# Designing an antibody against the arginine-rich edge of a bacterial dihydroneopterin aldolase

An arginine on a β-strand dominates this site. It carries a positive charge, its long side chain can be packed against, and both chains of the starting antibody reach for it. The target is 7,8-dihydroneopterin aldolase from Bacteria, an enzyme of folate biosynthesis.

Target sequence: MHDKIHIKDLLLRTIIGINEEERRNRQDVLINIVLFADTRAAGASDAIEDAVNYRTITKRIIQLVENSSFFLVERLAAEIAAICLDDPRVTAADVRVEKPGALRFARSVGVEIHREREAL

Starting antibody, heavy and light variable domains: VH: QVQLQQSGAELVRPGTSVKVSCKASGYPSTLLVAEWIKQRPGQGLEWIGVIIRVWDKINYNEKFRVKATLTADKSSSTAYMQLSSLTSDDSAVYFCARFQFDYWGQGTLVTVSA VL: DIVMTQAAPSVPVTPGESVSISCRSSKSVSEGDDLVLLFWFLQRPGQSPQVLIYRGSLRESGVPDRFSGSGSGTAFTLRISRVEAEDVGVYYCMQDAEYPYTFGSGTRLEIK

Modelled complex:
Amino acid sequence: MHDKIHIKDLLLRTIIGINEEERRNRQDVLINIVLFADTRAAGASDAIEDAVNYRTITKRIIQLVENSSFFLVERLAAEIAAICLDDPRVTAADVRVEKPGALRFARSVGVEIHREREAL
Amino acid sequence: QVQLQQSGAELVRPGTSVKVSCKASGYPSTLLVAEWIKQRPGQGLEWIGVIIRVWDKINYNEKFRVKATLTADKSSSTAYMQLSSLTSDDSAVYFCARFQFDYWGQGTLVTVSA
Amino acid sequence: DIVMTQAAPSVPVTPGESVSISCRSSKSVSEGDDLVLLFWFLQRPGQSPQVLIYRGSLRESGVPDRFSGSGSGTAFTLRISRVEAEDVGVYYCMQDAEYPYTFGSGTRLEIK
């Protein structure tokens, strides 16, 4: 059984996309993350050291995204997922990255990926 | 390129209200977050508040909580600020800005005169 | 409210020289060592403010690399190398670490 930790509607700006306008101008990206983890130890102990540190994960994501200039949303999503999985308590991550208003007549365009920790 | 177009200058009487608009156009024209800033003549900048449509949140500087009302339209491209019970202290240029202040409107001069 | 202090109300400069503009906050506007929640803006005469630096050190799109931001915690600096005539105006720092967002009082850059 995997509990879910949600990071909802994280709004950042970055250079993302292949078009000339996108290469020169930062645009909004909307990020939604589900971290899959066992939260039972934290729930029992009420101790911060037993919890997934979603604040640290979020800070690292902000730094990655704002310092990046990827061409593809798929690559950006994959890099975000890698940050999520660096926390040993996180066994899997769902990451959705959207470009609001990037398409005429659509609210957004984006990708959603699922990544699991590799077995050793 | 995004542009923020604000409504025109207003000359109004004390005790009335005024509504300033801020419309995003260009690519992308989504205005998910709109910031509002006041600048009195020859003076610095004051943050009024923010409307965050993506979170359904509005945060006011407490100084302006009664004075200002922030709204946005359904199209996600236009935001509004209403100033109520106007006094001469409300005479200023009012700016809107987009998320992380990357684009600013041209400013709306509000002059409150008896 | 976090008070943002720009001690120098104006700084004269000769074109081609470098200048630094200081800003201090009444409490930390960094989350840890790595996330600085500070902006620098330029307002040229008769214009809207424009962002130069976000997150304390990152340049906004189209801002020349002669503008740089540094600092953490409560002390911040905007450095402008090889100042040009078009750099004249008022420079403001602003924190977005907590509501209400607050600006410094501004530093006017003047050509001698």

Every structure and outcome below was computed, not measured, so statements about binding are model predictions and not experimental findings.

Binder residues carry the prefix H: or L: and are numbered sequentially along each chain; residues without a prefix belong to the target. The arginine is R13. In the starting model H:D102 and L:E60 both formed salt bridges with it, and H:F99 packed across it and its neighbors L11 and L12. Nearby, H:V54 lay on D9 and L30, H:W55 bonded to the backbone of D9, and L:R55 paired with E66. The light chain's first loop, CDR-L1, ran along a helix containing K59, I62 and Q63.

## 1. L:D34F/L:L37F

This candidate changed two CDR-L1 positions, L:D34 and L:L37, to phenylalanine. For the L:D34F/L:L37F variant, the interface with the target was predicted to bind better. L:D34 had packed on Q63 and made a hydrogen bond to it through its own backbone. L:F34 kept the packing but not that bond, while L:E31 gained a salt bridge with K59. L:L37 had no steady target contact before or after. A plausible reason is that the larger aromatic ring suited the helix surface better than a small acid, though the two swaps were not separated. Both were carried forward.

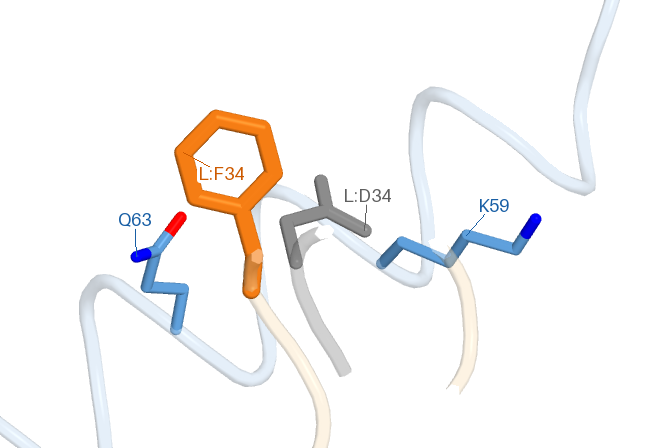
Close-up of L:D34F beside K59 and Q63, with the old side chain in gray, the new one in orange and the target's residues in blue. In every panel, a dashed line is a polar contact in that particular model; the text follows the consensus of the predictions, so the two can differ.

## 2. H:Q100F/L:F34S

This candidate put phenylalanine at H:Q100 in CDR-H3 and serine at L:F34. Judged against the best design so far, H:Q100F/L:F34S was predicted to confer diminished binding to the target. H:Q100 had packed on R13 and hydrogen-bonded to R26 and E66; H:F100 packed on L11, L12 and R13 but gave up both bonds. L:S34 bonded to Q63 through backbone and side chain, yet lost the ring's packing. The whole pose also shifted. Greasy contact in one place and polar contact in the other probably did not repay what was given up, but the pair hides each swap's share. The best design so far stayed in place.

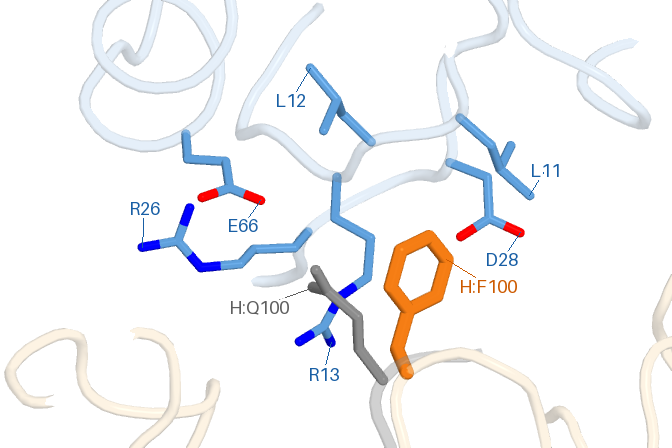
Close-up of H:Q100F with target residues L11, L12, R13, R26, D28 and E66.

## 3. L:E31P/L:R55G

Here L:E31 in CDR-L1 became proline and L:R55 in CDR-L2 became glycine. On this prediction, L:E31P/L:R55G would make binding much weaker. L:E31 had packed on K59 and formed a salt bridge with it, and L:R55 had done the same with E66. Afterward L:P31 had no lasting contact, L:G55 only grazed Q63, and the antibody settled into a different pose. Neither replacement can carry a side-chain charge, so the loss of two ionic pairs is the likeliest reason. Which loss mattered more is unknown. Neither swap was kept.

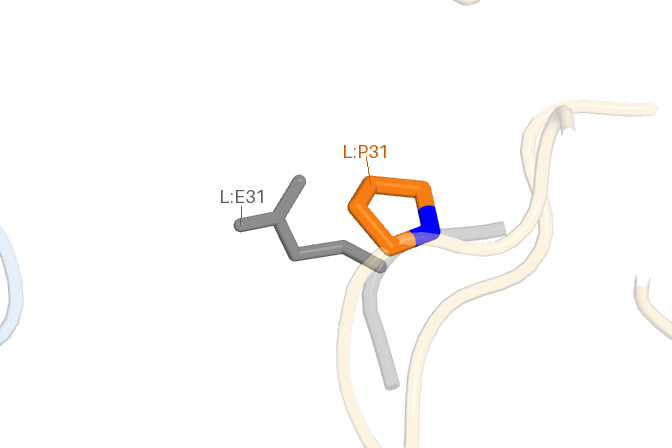
Close-up of L:E31P, with the old binder laid onto the new pose and no target residue near enough to draw.

## 4. L:R55T/L:E60N

Two charged CDR-L2 residues were neutralized, L:R55 to threonine and L:E60 to asparagine. In the model, L:R55T/L:E60N seemed to diminish affinity severely. L:R55 had packed on and paired with E66, while L:E60 had formed salt bridges with R13 and R26. No reliable placement came out for the variant, so its new contacts cannot be read. The inference is simply that the uncharged side chains could not replace those ionic pairs. The best design so far was unchanged.

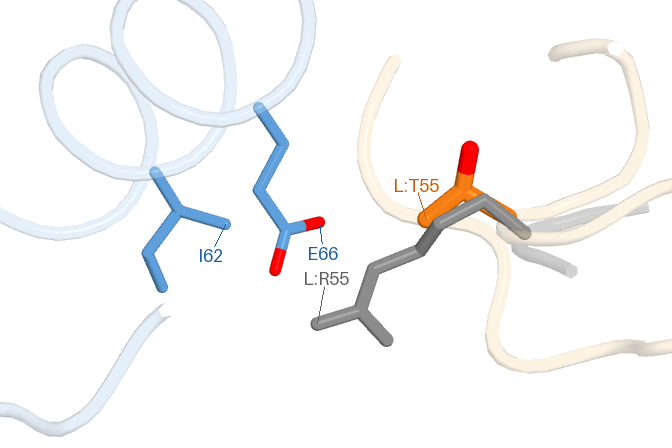
Close-up of L:R55T near I62 and E66.

## 5. H:T30Y

A single swap in CDR-H1 replaced H:T30 with tyrosine. For the H:T30Y variant, the interface with the target was predicted to bind about the same. H:T30 had made only marginal contact with G101, whereas H:Y30 packed on R107. Around it, H:P28 and H:L31 moved onto P100, and H:L31 also reached L11. In exchange, H:Y27 lost its bond to the backbone of A102, H:L32 left P100, and H:V54 no longer touched L30. Gains and losses may roughly have canceled. The swap was not carried forward.

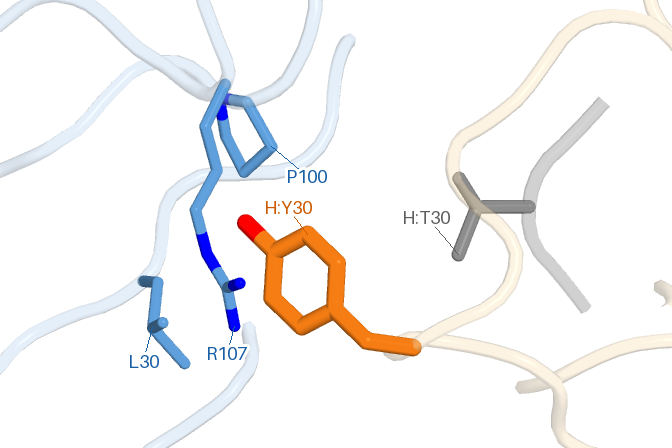
Close-up of H:T30Y with L30, P100 and R107, the old binder laid onto the new pose.

## 6. L:E31D

L:E31 was shortened by one carbon to aspartate. Judged against the best design so far, L:E31D was predicted to confer essentially no change in binding to the target. Both residues packed on K59 and formed a salt bridge with it. The likely reason is that the negative charge was preserved and the shorter side chain still reached the lysine. Glutamate stayed in the best design so far.

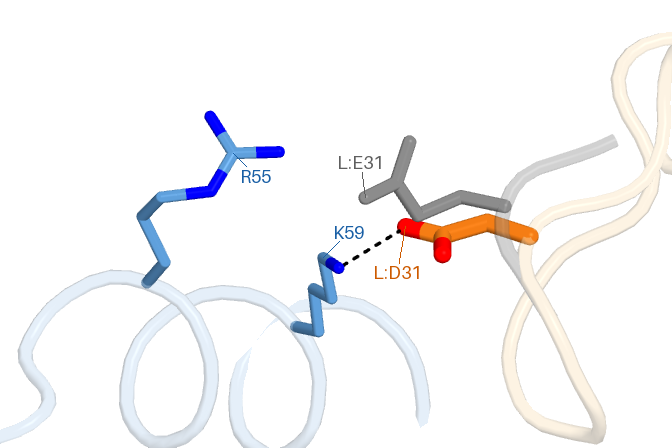
Close-up of L:E31D with target residues R55 and K59.

## 7. H:D102M/L:S61T

This candidate changed H:D102 in CDR-H3 to methionine and L:S61 in CDR-L2 to threonine. On this prediction, H:D102M/L:S61T would make binding far weaker. H:D102 had packed on R13 and formed a salt bridge with it, and L:S61 had hydrogen-bonded to the backbone of R24. The variant's placement was too uncertain to show what replaced them. Methionine has no charge to offer R13, which makes that swap the likelier culprit, but nothing here tests it alone. Both changes were dropped.

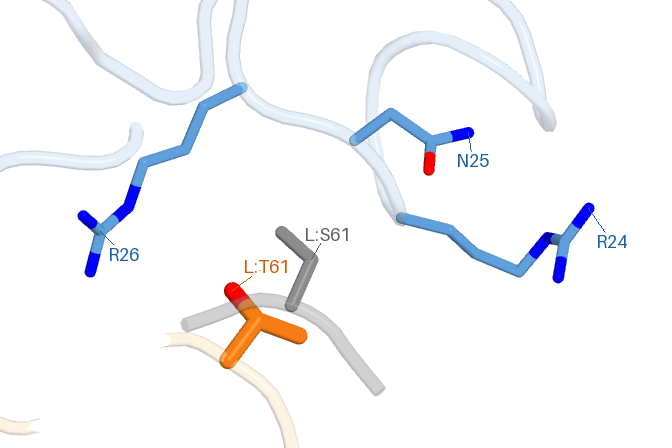
Close-up of L:S61T with R24, N25 and R26.

## 8. H:V54K

In CDR-H2, the small aliphatic H:V54 became lysine. H:V54K seemed, in the model, to diminish affinity drastically. The valine had packed on D9 and L30. Lysine might have been expected to welcome D9's negative charge, but the model could not place this variant with any certainty. One inference is that a long, charged side chain fits poorly where a compact greasy one had sat against L30. As a single swap, this result belongs to H:54 alone. Valine stayed.

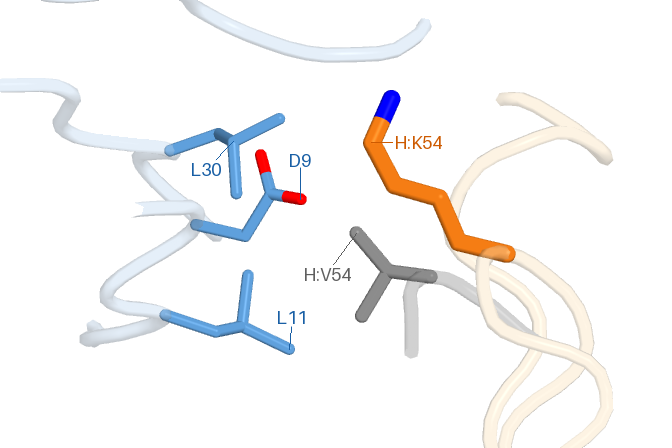
Close-up of H:V54K near D9, L11 and L30, the variant laid onto the earlier design's pose.

## 9. L:Y54Q

L:Y54, a framework residue beside CDR-L2, became glutamine. For the L:Y54Q variant, the interface with the target was predicted to bind better. The tyrosine had packed on R26 and hydrogen-bonded to it; the glutamine bonded to R13 instead. H:Q100 also gained a bond to R13 while losing R26, H:L32 packed on L11, and L:F34 regained a backbone bond to Q63. H:R98 no longer crowded R13 with like charge, though L:R55 lost its packing on E66. More polar contact at R13, with less repulsion there, is a reasonable explanation. The swap was carried forward.

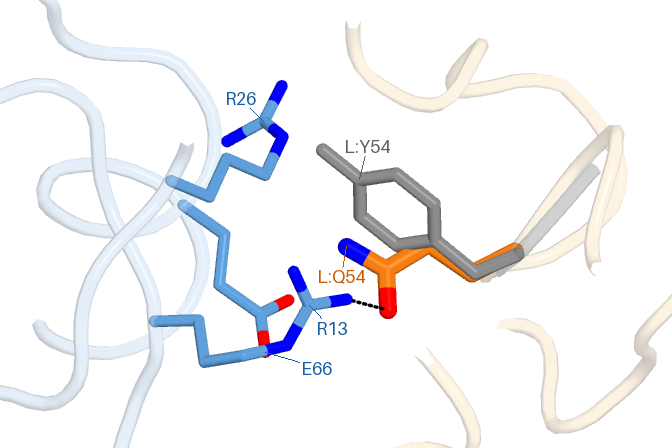
Close-up of L:Y54Q with R13, R26 and E66.

## 10. H:Y103H/L:E60W

The next candidate paired histidine at H:Y103 in CDR-H3 with tryptophan at L:E60. Judged against the best design so far, H:Y103H/L:E60W was predicted to confer greatly diminished binding to the target. H:Y103 had only brushed N25, and H:H103 touched nothing steadily. L:E60 had formed a salt bridge with R13; L:W60 packed on R26 instead. H:Q100 lost its bond to R13, H:D102 its packing there, and H:R98 came back near the same arginine. Losing an acid from R13's surroundings probably hurt more than the histidine did. Neither swap was retained.

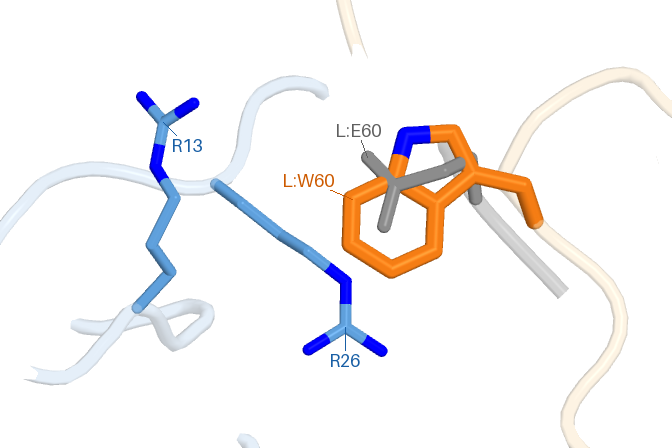
Close-up of L:E60W with R13 and R26.

## 11. H:W55N/L:L35Y

Here H:W55 in CDR-H2 became asparagine and L:L35 in CDR-L1 became tyrosine. On this prediction, H:W55N/L:L35Y would make binding far weaker. H:W55 had hydrogen-bonded to the backbone of D9, but H:N55 made only slight contact with that residue. L:L35 had packed on K59 and I62, and L:Y35 kept only I62. Contacts to R13 from H:Q100 and H:D102 were lost as well. The much smaller asparagine perhaps could not fill the tryptophan's role, but the tyrosine may share the blame. The best design so far kept both original residues.

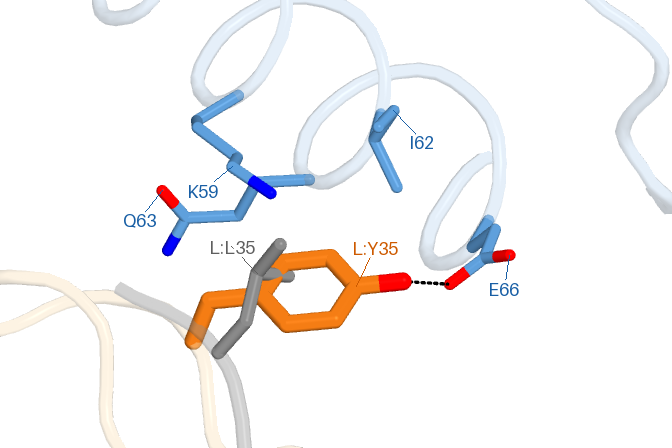
Close-up of L:L35Y with K59, I62, Q63 and E66.

## 12. L:L58E/L:E60F

This candidate exchanged character at two CDR-L2 positions: L:L58 became glutamate and L:E60 became phenylalanine. L:L58E/L:E60F seemed, in the model, to diminish affinity severely. L:L58 had packed on R26 and E66, while L:E58 came only marginally near N67. L:E60's salt bridge with R13 vanished, and L:F60 found no lasting partner. The new glutamate may have been repelled by E66, just as R13 lost a matching charge. The effects cannot be divided between the swaps, and neither was kept.

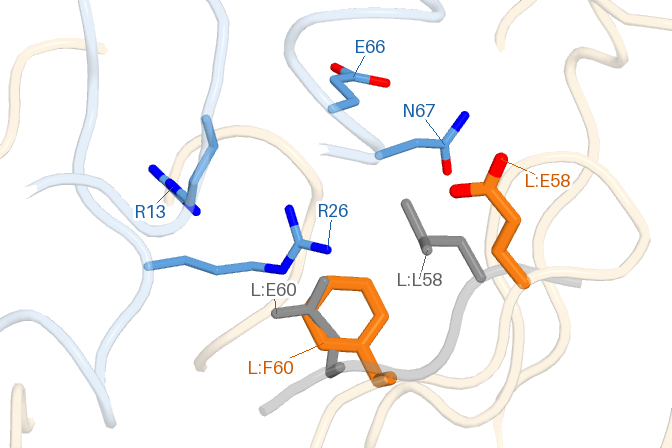
Close-up of L:L58E and L:E60F with R13, R26, E66 and N67.

## 13. L:F34Y/L:L35P

Two neighboring CDR-L1 residues changed, L:F34 to tyrosine and L:L35 to proline. For the L:F34Y/L:L35P variant, the interface with the target was predicted to bind about the same. L:F34 had packed on K59 and Q63 with a backbone bond to Q63; L:Y34 packed on I62 and Q63 and hydrogen-bonded to E66 and N67. L:P35 kept K59 but lost I62, and L:Q54 lost its bond to R13. Tyrosine's retained ring and added polar group may have offset those losses. The best design so far did not change.

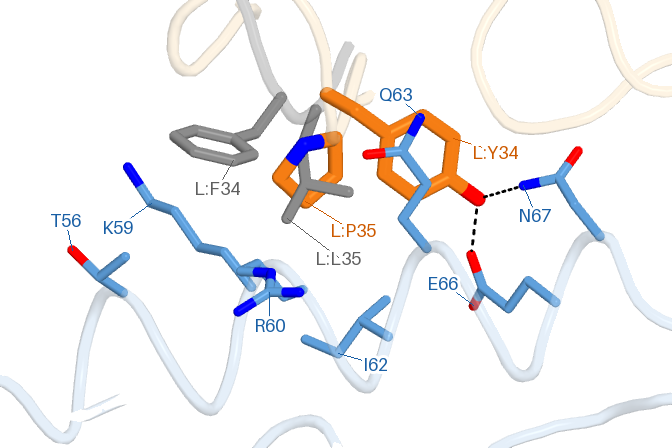
Close-up of L:F34Y and L:L35P with T56, K59, R60, I62, Q63, E66 and N67.

## 14. L:L35Q/L:R55D

L:L35 became glutamine, and L:R55 was reversed in charge to aspartate. Judged against the best design so far, L:L35Q/L:R55D was predicted to confer far weaker binding to the target. L:L35 had packed on K59 and I62, and L:R55 had held a salt bridge with E66. The variant's pose was not dependable enough to read. An aspartate facing E66 would set like charges against each other, a likely reason, although the polar glutamine could also have contributed. Both swaps were discarded.

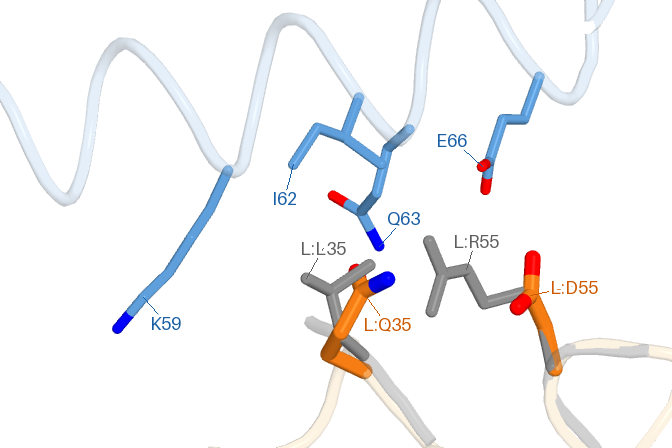
Close-up of L:L35Q and L:R55D with K59, I62, Q63 and E66, the variant laid onto the earlier design's pose.

## 15. H:T30R/L:R59L

This candidate placed arginine at H:T30 and leucine at L:R59 in CDR-L2. On this prediction, H:T30R/L:R59L would make binding no different to speak of. H:T30 had lightly touched P100 and G101; H:R30 packed on R107 despite their like charges. Position L:59 stayed at the margin of R26 with either residue. H:P28 and H:L31 gained P100, while H:Y27 lost A102 and H:L32 lost L11. The new packing may have been offset by repulsion and those losses. Neither swap was carried forward.

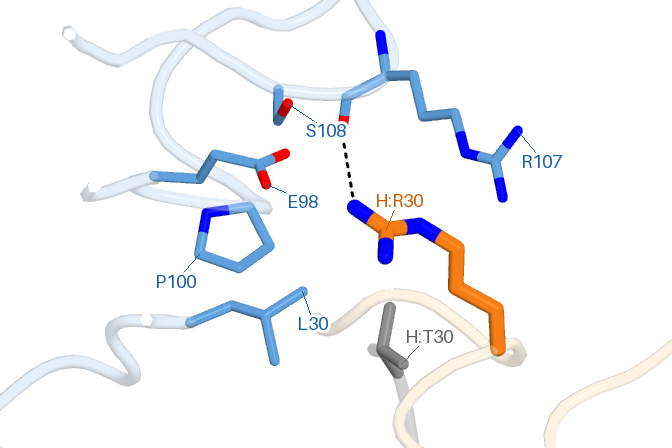
Close-up of H:T30R with L30, E98, P100, R107 and S108, the old binder laid onto the new pose.

## 16. H:T30Q

H:T30 was changed alone, to the uncharged glutamine. In the model, H:T30Q seemed to leave affinity about intact. H:Q30 packed on R107, and the surrounding trade was familiar: H:P28 and H:L31 gained P100, H:Y27 gave up A102, and H:L32 gave up L11. H:R98 also returned to R13's neighborhood. Again, gains and losses appear to have balanced. Threonine remained.

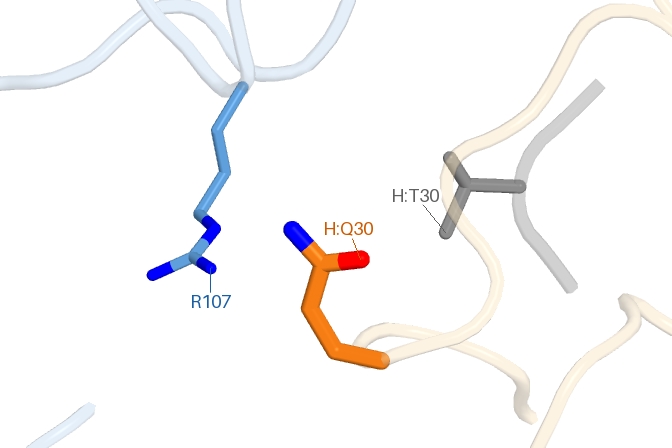
Close-up of H:T30Q with R107, the old binder laid onto the new pose.

## 17. H:T30Y/H:V54L

This candidate brought back tyrosine at H:T30 and joined it to leucine at H:V54. For the H:T30Y/H:V54L variant, the interface with the target was predicted to bind better. H:Y30 packed on R107, H:P28 on P100, and H:L31 on L11 and P100, while H:Y27 lost A102 and H:L32 lost L11. H:V54 had packed on D9 and L30; H:L54 packed on D9 and L11. Leucine's extra bulk may have helped, since H:T30Y alone had made little difference, but that earlier test preceded L:Y54Q and leucine was never tried alone. Both swaps were carried forward.

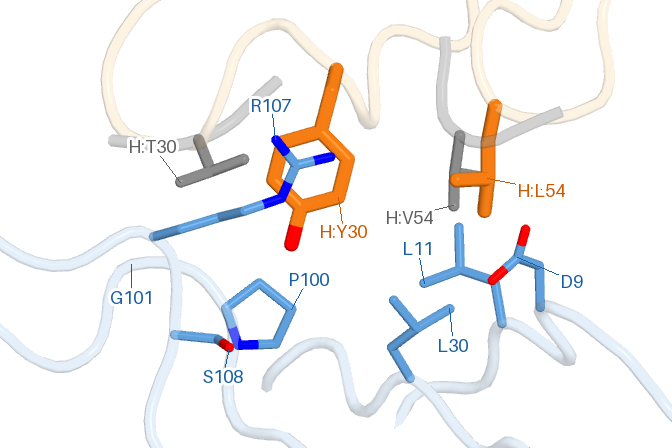
Close-up of H:T30Y and H:V54L with D9, L11, L30, P100, G101, R107 and S108.

## The design that came out on top

The overall best design combined L:D34F, L:L37F, L:Y54Q, H:T30Y and H:V54L, and was predicted to bind far better than the starting antibody.

Final antibody, heavy and light variable domains: VH: QVQLQQSGAELVRPGTSVKVSCKASGYPSYLLVAEWIKQRPGQGLEWIGVIIRLWDKINYNEKFRVKATLTADKSSSTAYMQLSSLTSDDSAVYFCARFQFDYWGQGTLVTVSA VL: DIVMTQAAPSVPVTPGESVSISCRSSKSVSEGDFLVFLFWFLQRPGQSPQVLIQRGSLRESGVPDRFSGSGSGTAFTLRISRVEAEDVGVYYCMQDAEYPYTFGSGTRLEIK

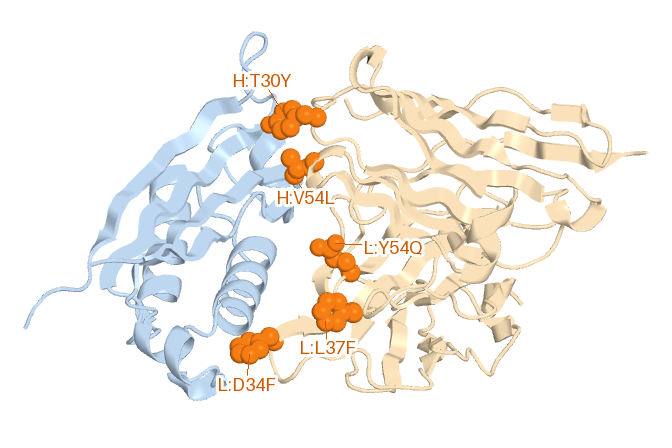
The whole final complex, target in pale blue and binder in pale orange, with side chains that differ from the start shown as orange spheres.

## What this target wants from a binder

The predictions favor acids around R13. H:D102 and L:E60 supplied them, and every replacement tried, whether polar, aromatic or aliphatic, came with a large predicted loss, though always in a pair. H:Q100 and L:Q54 added polar contacts to the same arginine. Across the helix, charges should match: an acid at L:31 for K59, where glutamate and aspartate served equally, and a base at L:55 for E66, where glycine, threonine and aspartate all appeared in much weaker pairs.

Between those charges, the predictions favor an aromatic ring at L:34 and greasy side chains at L:35 and L:58. Proline was tolerated at L:35 alongside L:F34Y, whereas tyrosine and glutamine there belonged to failing pairs. On the heavy chain, H:54 wants a compact aliphatic residue and not lysine, the clearest warning because it was tested alone. H:W55 is best kept, with the caveat that its replacement was also paired. H:30 is forgiving: tyrosine, glutamine and arginine all reached R107 without much predicted gain by themselves or, for arginine, beside L:R59L. What to avoid is removing or reversing a charge that already has a partner, or putting a charge where the target offers a greasy surface.